The target is a PemK-like protein with this sequence: MIKGKVVLLPFPFDDLSVAKVRPAVCLTEPIGSYNHVVLAFITSQIPPDILETDFVLDARRADFTLTGLKVSSALRLHRLMTVTTSLIRCELGELSSSMKEEVDKRLRNLFEL

The starting binder is an antibody Fv, with VH and VL each numbered sequentially: VH: EVQLVESGGGLVQPGGSLRLSCAASGFKIILYGMHWVRQAPGKGLEWVASINLLLLRTSYADSVKGRFTISADTSKNTAYLQMNSLRAEDTAVYYCARGRLEFGPDPWELYNDFEYWGQGTLVTVSS VL: DIQMTQSPSSLSASVGDRVTITCRASQSISDYLAWYQQKPGKAPKLLIYSASKLQSGVPSRFSGSRSGTDFTLTISSLQPEDFATYYCQQTYSIPLTFGQGTKVEIK

A model of the two together, with the target as the first chain:
């Protein structure tokens, strides 16, 4: 089961002098015969203008360590991508049940459901 | 606390083989570049090989390419250097080193400066 | 391949002296340059990364600077524990390469 996992993916087409990877949350289980997963990207550069669909993963939360993240971050739910699971390089951790509820609420808001 | 412990060094005849190990603790090696750097007696530092598991990359110095193989076992949190067809000029202290990962930028950035080093293991290649 | 030319190869200095060591890259490497300190029988220790950023736990008397392809390590007031060999390393591209080293000796 991959839904709710915090994972690392390579950042496409970056400068050769420093390698870049980005954390993300898997929002679905694998879909179809090509194992596609919808994910949302995480940023450690918390934006000054937090959107209603952003979820701040605050390092002071009791459940923060479950994520495997190291610093307070923002989950940007409008930044969705579909990838094959083969692009997921490692699993850092997972969202707690409380965090999953906050994500579900924000996804409903994003899609006006 | 971050620690790197090398082992497997020793005396070997030319043409022989050794496998060096770098046992890591305090971090998961899958997240970082892992490197081997050697220092011949009385000489400077020479980069030997790197592995980056996030990027699925290995790289080697020309002096060891084809003879040495870097690998890692994430379940043991250990990096390895398999050294074959050893020569007298391979005599050195071999250090394991960890590259730097910065979590603050977006995206996260993996750098090739060596933030942590082991204490080294001596490989002597002589008849 | 990027060659790193380090100078001087050795120097003698007294406690309290200002010491500078230079390293020149054979091509542009931006700020991708690190400085290491190594004491006899010990592993190298990272002092400076990204040309000028001080590694955690390193005293503020150490500083790094860049001008084009020329890089400088400065020790503002040499202390007894600073007598060591210093290496630069370009971190820009494979193969990763080091300067030849600078031995800083007491005198």
């Amino acid at each position: 089961m991959i839904k709710g996992k915090v994972v690392l993916l390579p950042f496409p087409f970056d400068d050769l002098s420093v390698a870049k990877v980005r954390p993300a949350v898997c929002l679905t289980e694998p879909i179809g015969s090509y194992n596609h997963v919808v994910l949302a990207f995480i940023t450690s550069q918390i934006p000054p203008d937090i959107l209603e669909t952003d979820f701040v993963l605050d390092a002071r939360r009791a459940d923060f360590t479950l994520t495997g993240l190291k610093v307070s971050s923002a989950l940007r739910l409008h930044r969705l991508m579909t990838v094959t699971t083969s692009l997921i390089r490692c699993e850092l951790g997972e969202l707690s049940s409380s965090m999953k509820e906050e994500v579900d609420k924000r996804l409903r808001n994003l899609f006006e459901l | 606390e971050v620690q790197l412990v090398e082992s497997g060094g020793g005396l070997v005849q030319p043409g022989g083989s050794l496998r060096l190990s770098c046992a890591a603790s305090g971090f998961k090696i899958i997240l970082y570049g892992m490197h081997w750097v050697r220092q011949a007696p009385g000489k400077g530092l020479e980069w030997v090989a790197s592995i980056n598991l996030l990027l699925l990359r290995t790289s080697y110095a020309d002096s060891v390419k084809g003879r040495f193989t870097i690998s890692a076992d994430t379940s043991k949190n250990t990096a390895y250097l398999q050294m074959n067809s050893l020569r007298a000029e391979d005599t050195a202290v071999y250090y394991c080193a960890r590259g730097r990962l910065e979590f603050g930028p977006d995206p996260w950035e993996l750098y090739n400066d060596f933030e942590y080093w082991g204490q080294g293991t001596l490989v002597t290649v002589s008849s | 391949d990027i060659q790193m030319t380090q100078s001087p190869s050795s120097l003698s200095a007294s406690v309290g002296d200002r010491v500078t060591i230079t390293c020149r890259a054979s091509q542009s490497i931006s700020d991708y340059l690190a400085w290491y300190q190594q004491k006899p029988g010990k592993a190298p220790k990272l002092l400076i990364y990204s040309a000028s950023k001080l590694q955690s736990g390193v005293p503020s008397r150490f500083s790094g600077s860049r001008s084009g392809t020329d890089f400088t390590l400065t020790i503002s007031s040499l202390q007894p524990e600073d007598f060591a060999t210093y290496y630069c390393q370009q971190t820009y591209s494979i193969p990763l390469t080091f300067g030849q080293g600078t031995k800083v000796e007491i005198k």

The site centres on a target strand running from Ala19 to Pro23. The long CDR-H3 loop lies along it, with VH Trp108 and Leu110 making backbone hydrogen bonds to target Val21 and Ala19, and also reaches target residues 43–45 and 70–71. CDR-H1 and CDR-H2 cover target residues 89–92, while VL meets Ser17 and Val18. None of these binders has been made or assayed, so all structures and binding effects are computed predictions. Each round is compared with the baseline, the best design up to that point.

What does VH Pro107Ser, in CDR-H3, do in the first round?

Predicted affinity rises sharply, and this becomes the baseline. The proline rests against target Phe11, Lys20 and Arg22, whereas serine keeps only Phe11. The surrounding loop shifts: VH Pro105 moves its backbone hydrogen bond from target Ser44 to Thr43, VH Gly104 lets go of Ser44, and VH Trp108 bonds to it instead. Removing the rigid ring may let the loop settle into a better fit.

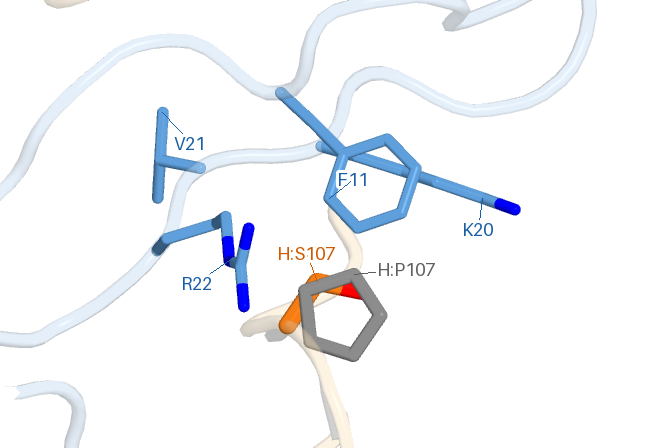
VH Pro107Ser near target Phe11, Lys20, Val21 and Arg22, with the old side chain gray, the new one orange and the target blue. Throughout, dashed lines are the polar contacts of just the one model drawn; the description keeps to bonds found in a majority of the models.

What happens when the same position changes again, through VH Ser107Glu?

Binding is predicted to weaken greatly, so serine stays. Glutamate forms a salt bridge with target Lys20 and lies against Arg22, but leaves Phe11, and VH Trp108 loses its bond to target Ser44. Taken with the proline result, this suggests that a small, flexible residue matters more here than a matching charge.

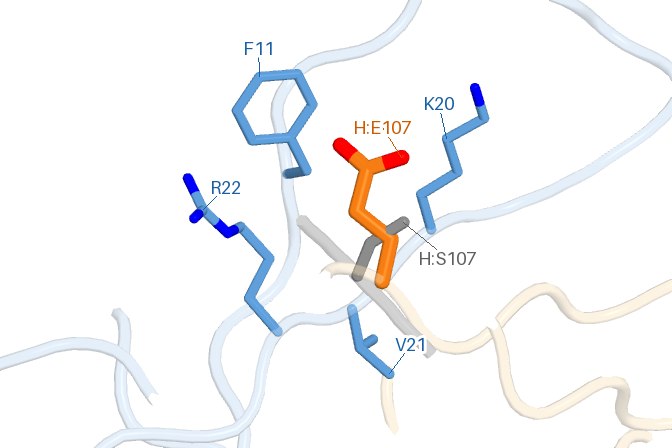
VH Ser107Glu with target Phe11, Lys20, Val21 and Arg22.

How does VH Leu110Ser fare together with VL Tyr92Leu?

Predicted affinity falls steeply, and both are dropped. Serine keeps the backbone pairing and contact with target Ala19, while the VL leucine sits against target Ser17, which tyrosine only grazes. Elsewhere, VH Phe103 leaves target Val71 and VH Trp108 releases Ser44. Serine offers less nonpolar surface than leucine, which may contribute, but the two mutations cannot be separated.

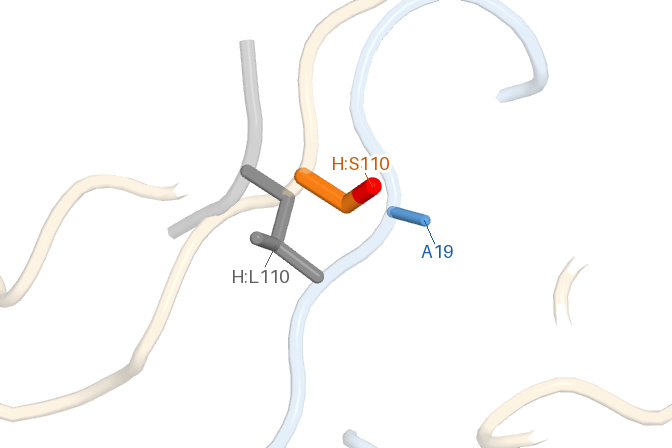
VH Leu110Ser beside target Ala19.

What about exchanging one ring for another in CDR-H3, with VH Phe103His?

This is predicted to weaken binding and is not kept. Phenylalanine lies against target Lys70 and Val71, while histidine holds only Lys70, and the bond from VH Trp108 to target Ser44 disappears. A smaller, more polar ring is probably a poorer partner for the valine and the lysine's hydrocarbon stem.

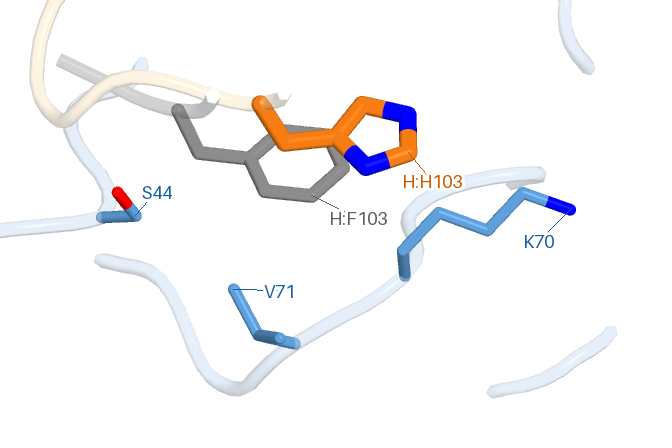
VH Phe103His with target Ser44, Lys70 and Val71.

And if the ring is removed, with VH Phe103Ser?

Predicted affinity falls a long way, leaving phenylalanine in place. Serine just brushes target Lys70 and misses Val71. New backbone hydrogen bonds from VH Gly104 and Pro105 to target Ser44 do not compensate. The trend from phenylalanine through histidine to serine suggests that this patch needs broad nonpolar cover.

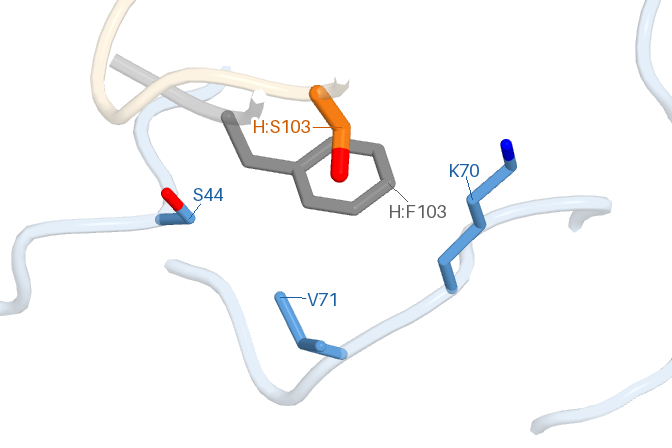
VH Phe103Ser with target Ser44, Lys70 and Val71.

Further along the loop, what is the effect of VH Glu109Tyr?

The mutation is predicted to weaken binding substantially and is discarded. Both side chains touch target Val18 and Lys20, but tyrosine lacks the negative charge that complements the lysine. Its bulk may also disturb the loop, since VH Phe103, Ser107 and Trp108 lose their respective contacts with target Val71, Phe11 and Ser44.

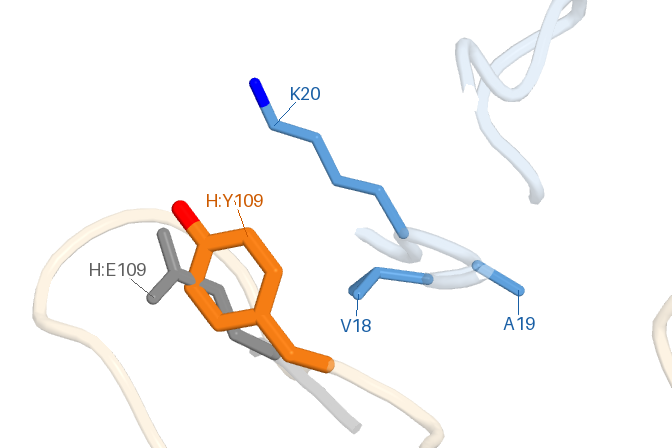
VH Glu109Tyr with target Val18, Ala19 and Lys20.

What comes of a round combining VH Lys28Arg and VH Asn112Arg?

Predicted affinity rises, and both join the baseline. In CDR-H1, Lys28 has no stable partner, whereas arginine hydrogen-bonds to the backbone of target Glu91. In CDR-H3, Asn112 only skims target Ser17, whereas arginine rests on it and bonds to the backbone of Leu16. Arginine's long reach and hydrogen-bond donors suit exposed backbone carbonyls, though neither mutation can be credited alone.

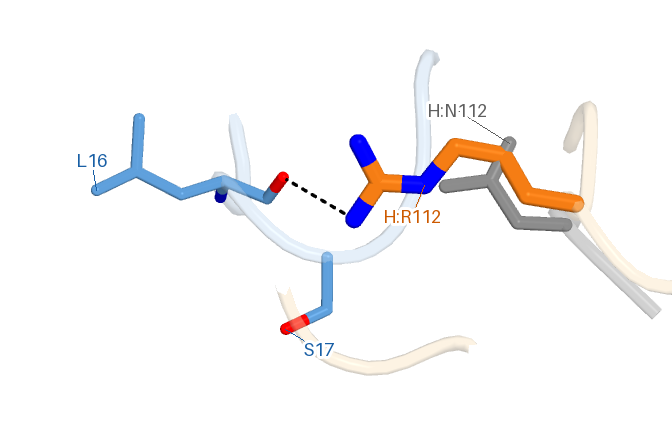
VH Asn112Arg with target Leu16 and Ser17.

How does adding a side chain in CDR-H1, with VH Gly33Ile, turn out?

It is predicted to strengthen binding and is carried forward. Glycine makes no lasting target contact, and isoleucine only just reaches target Ala19, while VH Ser107 gains contact with target Lys20. So little direct contact hardly explains the gain; isoleucine may instead support the neighbouring loops.

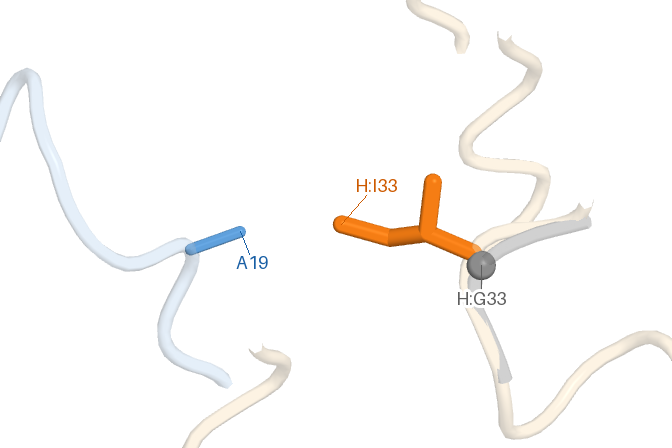
VH Gly33Ile near target Ala19.

What follows from pairing VH Ile30Asp with VH Gly104His?

Predicted affinity falls drastically, and neither is retained. In the baseline, Ile30 sits against target Cys90 and Gly104 lightly touches target Ser44 and Gln45. The variant cannot be placed reliably on the target, so its contacts are unknown. A charge at a nonpolar contact or extra bulk in CDR-H3 could each be responsible.

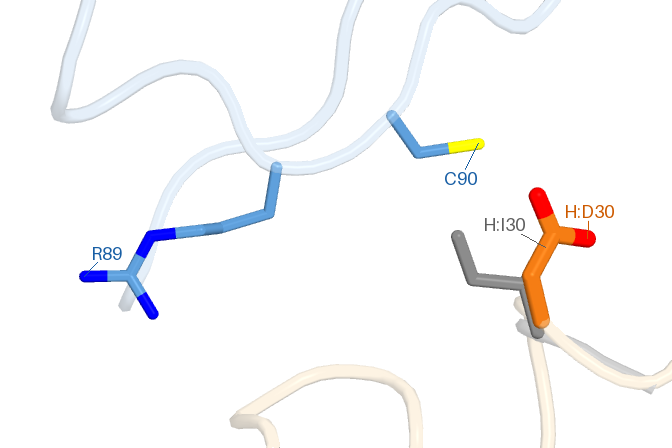
VH Ile30Asp near target Arg89 and Cys90, with the variant overlaid on the baseline's pose.

How do VH Leu54Val, in CDR-H2, and VH Phe103Tyr perform together?

The pair is predicted to weaken binding severely, and the baseline stands. Like leucine, valine touches target Leu8, Val21 and Arg89 and keeps the backbone hydrogen bond to Arg89. Tyrosine still covers target Lys70 and Val71. VH Ser107 loses target Lys20, but such similar contacts neither explain so large a loss nor show which mutation causes it.

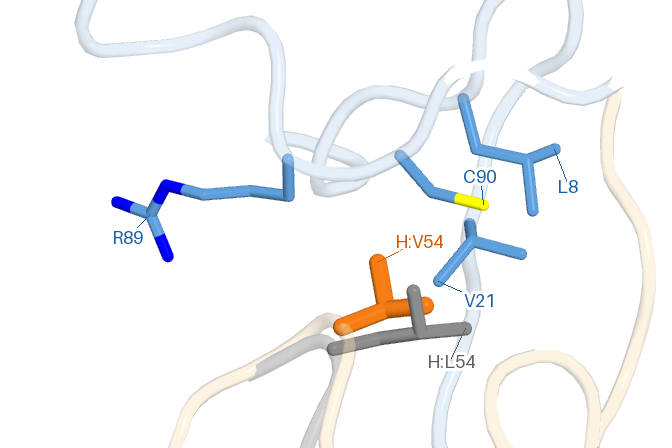
VH Leu54Val with target Leu8, Val21, Arg89 and Cys90.

What does VH Phe103His do on the present baseline?

Predicted affinity falls again, and phenylalanine remains. This time histidine keeps target Val71 and loses Lys70, the reverse of the earlier round. In both settings it covers only part of the patch that phenylalanine spans.

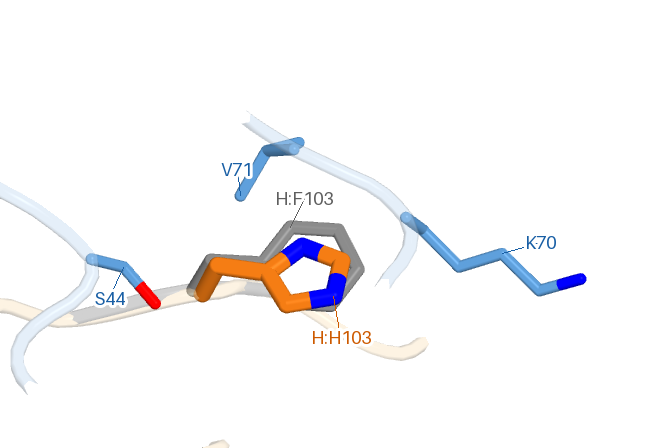
VH Phe103His on the updated baseline, with target Ser44, Lys70 and Val71.

What results from VH Phe103Leu alongside VH Tyr111Arg?

Together they are predicted to weaken binding and are set aside. Leucine reaches target Val71 but not Lys70, while arginine takes over tyrosine's contact with target Val18. Hydrogen bonds from VH Arg112 to target Leu16 and from VL Tyr92 to target Ser17 also vanish. Incomplete cover at 103 fits the histidine results, but the arginine may share the blame.

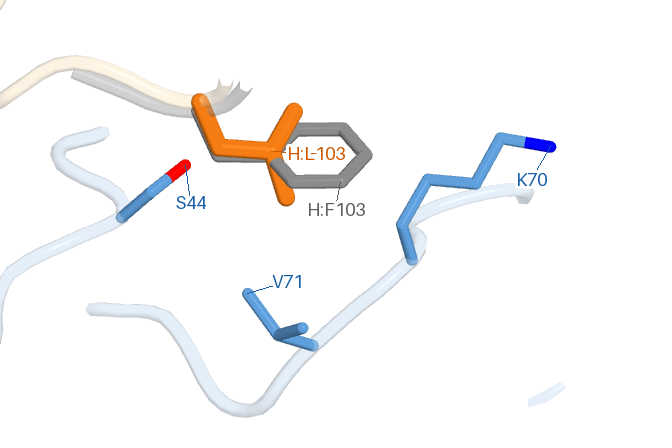
VH Phe103Leu with target Ser44, Lys70 and Val71.

Where does a round with VH Arg112Leu and VL Tyr32Phe lead?

Predicted affinity is essentially unchanged, so the baseline is kept. Leucine still touches target Ser17 but gives up the hydrogen bond to Leu16, and phenylalanine lies on target Ser17 and Val18 as tyrosine does. Unless the effects cancel, neither that bond nor the tyrosine hydroxyl seems essential.

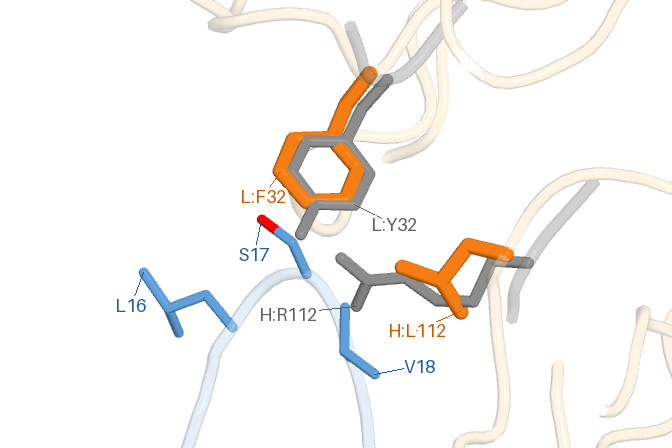
VL Tyr32Phe and VH Arg112Leu with target Leu16, Ser17 and Val18.

What happens with VH Gly104Trp?

A large fall in predicted affinity rules it out. Glycine only grazes target Ser44 and Gln45, while the tryptophan residue makes a backbone hydrogen bond to Ser44, and VH Glu109 gains a salt bridge to target Lys20. However, VH Leu55, Asp106 and Ser107 lose contact with target Val21, Phe11 and Lys20, respectively. The loop may depend on glycine's small size or flexibility, which would also fit the round containing Gly104His.

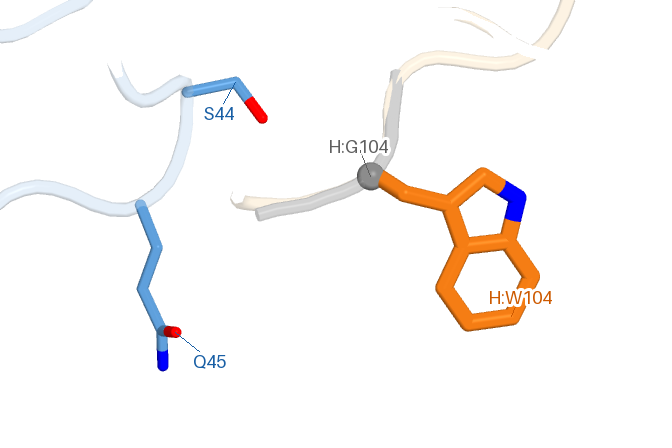
VH Gly104Trp with target Ser44 and Gln45.

Back in CDR-H2, what does VH Leu54Tyr bring?

Binding is predicted to weaken markedly, so leucine stays. Tyrosine keeps leucine's contacts, extends to target Leu9 and Cys90, and hydrogen-bonds to the backbone of Leu8 and Leu9. Meanwhile VH Leu55 loses target Ala19 and VH Asp106 loses Phe11. The larger ring may gain its contacts by displacing its neighbours.

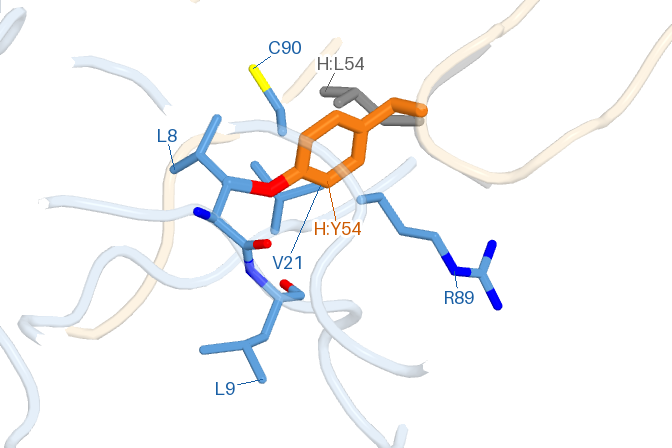
VH Leu54Tyr with target Leu8, Leu9, Val21, Arg89 and Cys90.

And nearby, what about VH Leu56Ile?

Predicted affinity holds about level, and the mutation is not adopted. Leucine makes only glancing contact with target Arg89, and isoleucine has no persistent partner, so this position seems to contribute little.

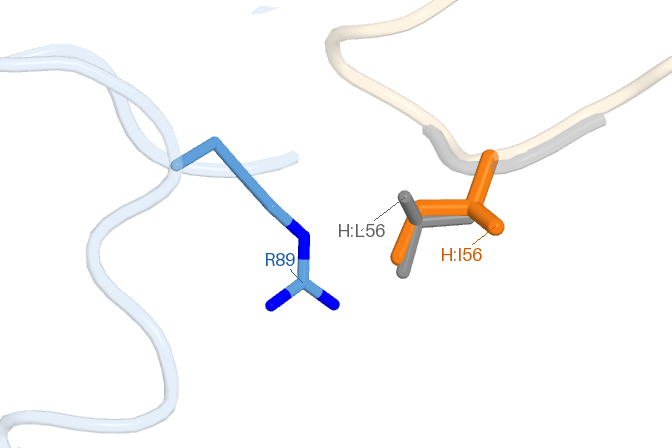
VH Leu56Ile near target Arg89.

Which design comes out best overall?

It carries VH Lys28Arg, Gly33Ile, Pro107Ser and Asn112Arg, with VL unchanged. It is predicted to bind far more strongly than the starting Fv, and its interface is modelled with confidence.

Its sequence is: VH: EVQLVESGGGLVQPGGSLRLSCAASGFRIILYIMHWVRQAPGKGLEWVASINLLLLRTSYADSVKGRFTISADTSKNTAYLQMNSLRAEDTAVYYCARGRLEFGPDSWELYRDFEYWGQGTLVTVSS VL: DIQMTQSPSSLSASVGDRVTITCRASQSISDYLAWYQQKPGKAPKLLIYSASKLQSGVPSRFSGSRSGTDFTLTISSLQPEDFATYYCQQTYSIPLTFGQGTKVEIK

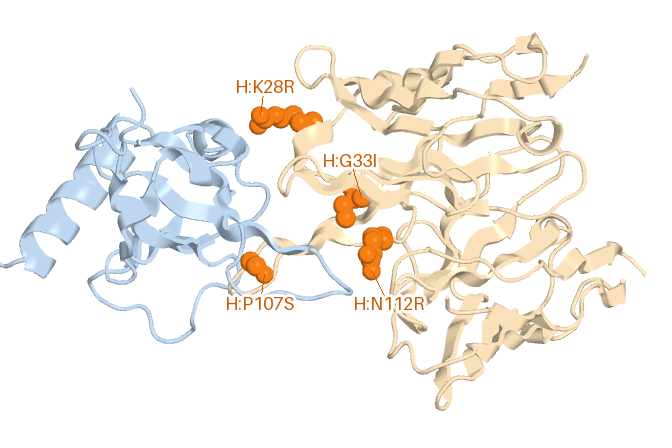
The whole final complex, with the target pale blue, the binder pale orange and the side chains that differ from the start as orange spheres.

So what does this target want from a binder?

The predictions favor a CDR-H3 that pairs through its backbone with target Ala19 and Val21. VH Trp108, never varied here, sits among target Leu8, Pro23, Leu69 and Leu92 and bonds to Ser44. Around it they favor phenylalanine at VH 103 to span target Lys70 and Val71, glycine at 104, a small serine at 107 and glutamate at 109 beside target Lys20.

They also favor leucine at VH 54 against target Leu8, Val21 and Arg89, and isoleucine at VH 33. Arginines at VH 28 and 112 help as a pair, although 112 appears tolerant. Nonpolar residues at VH 30 and 110 are worth keeping, though both were changed only alongside other mutations.

The predictions argue against smaller or more polar side chains at VH 103, proline or glutamate at 107, and bulky rings at 54, 104 or 109. On this surface, an extra salt bridge or hydrogen bond does not appear to make up for disturbing the fit of the loops.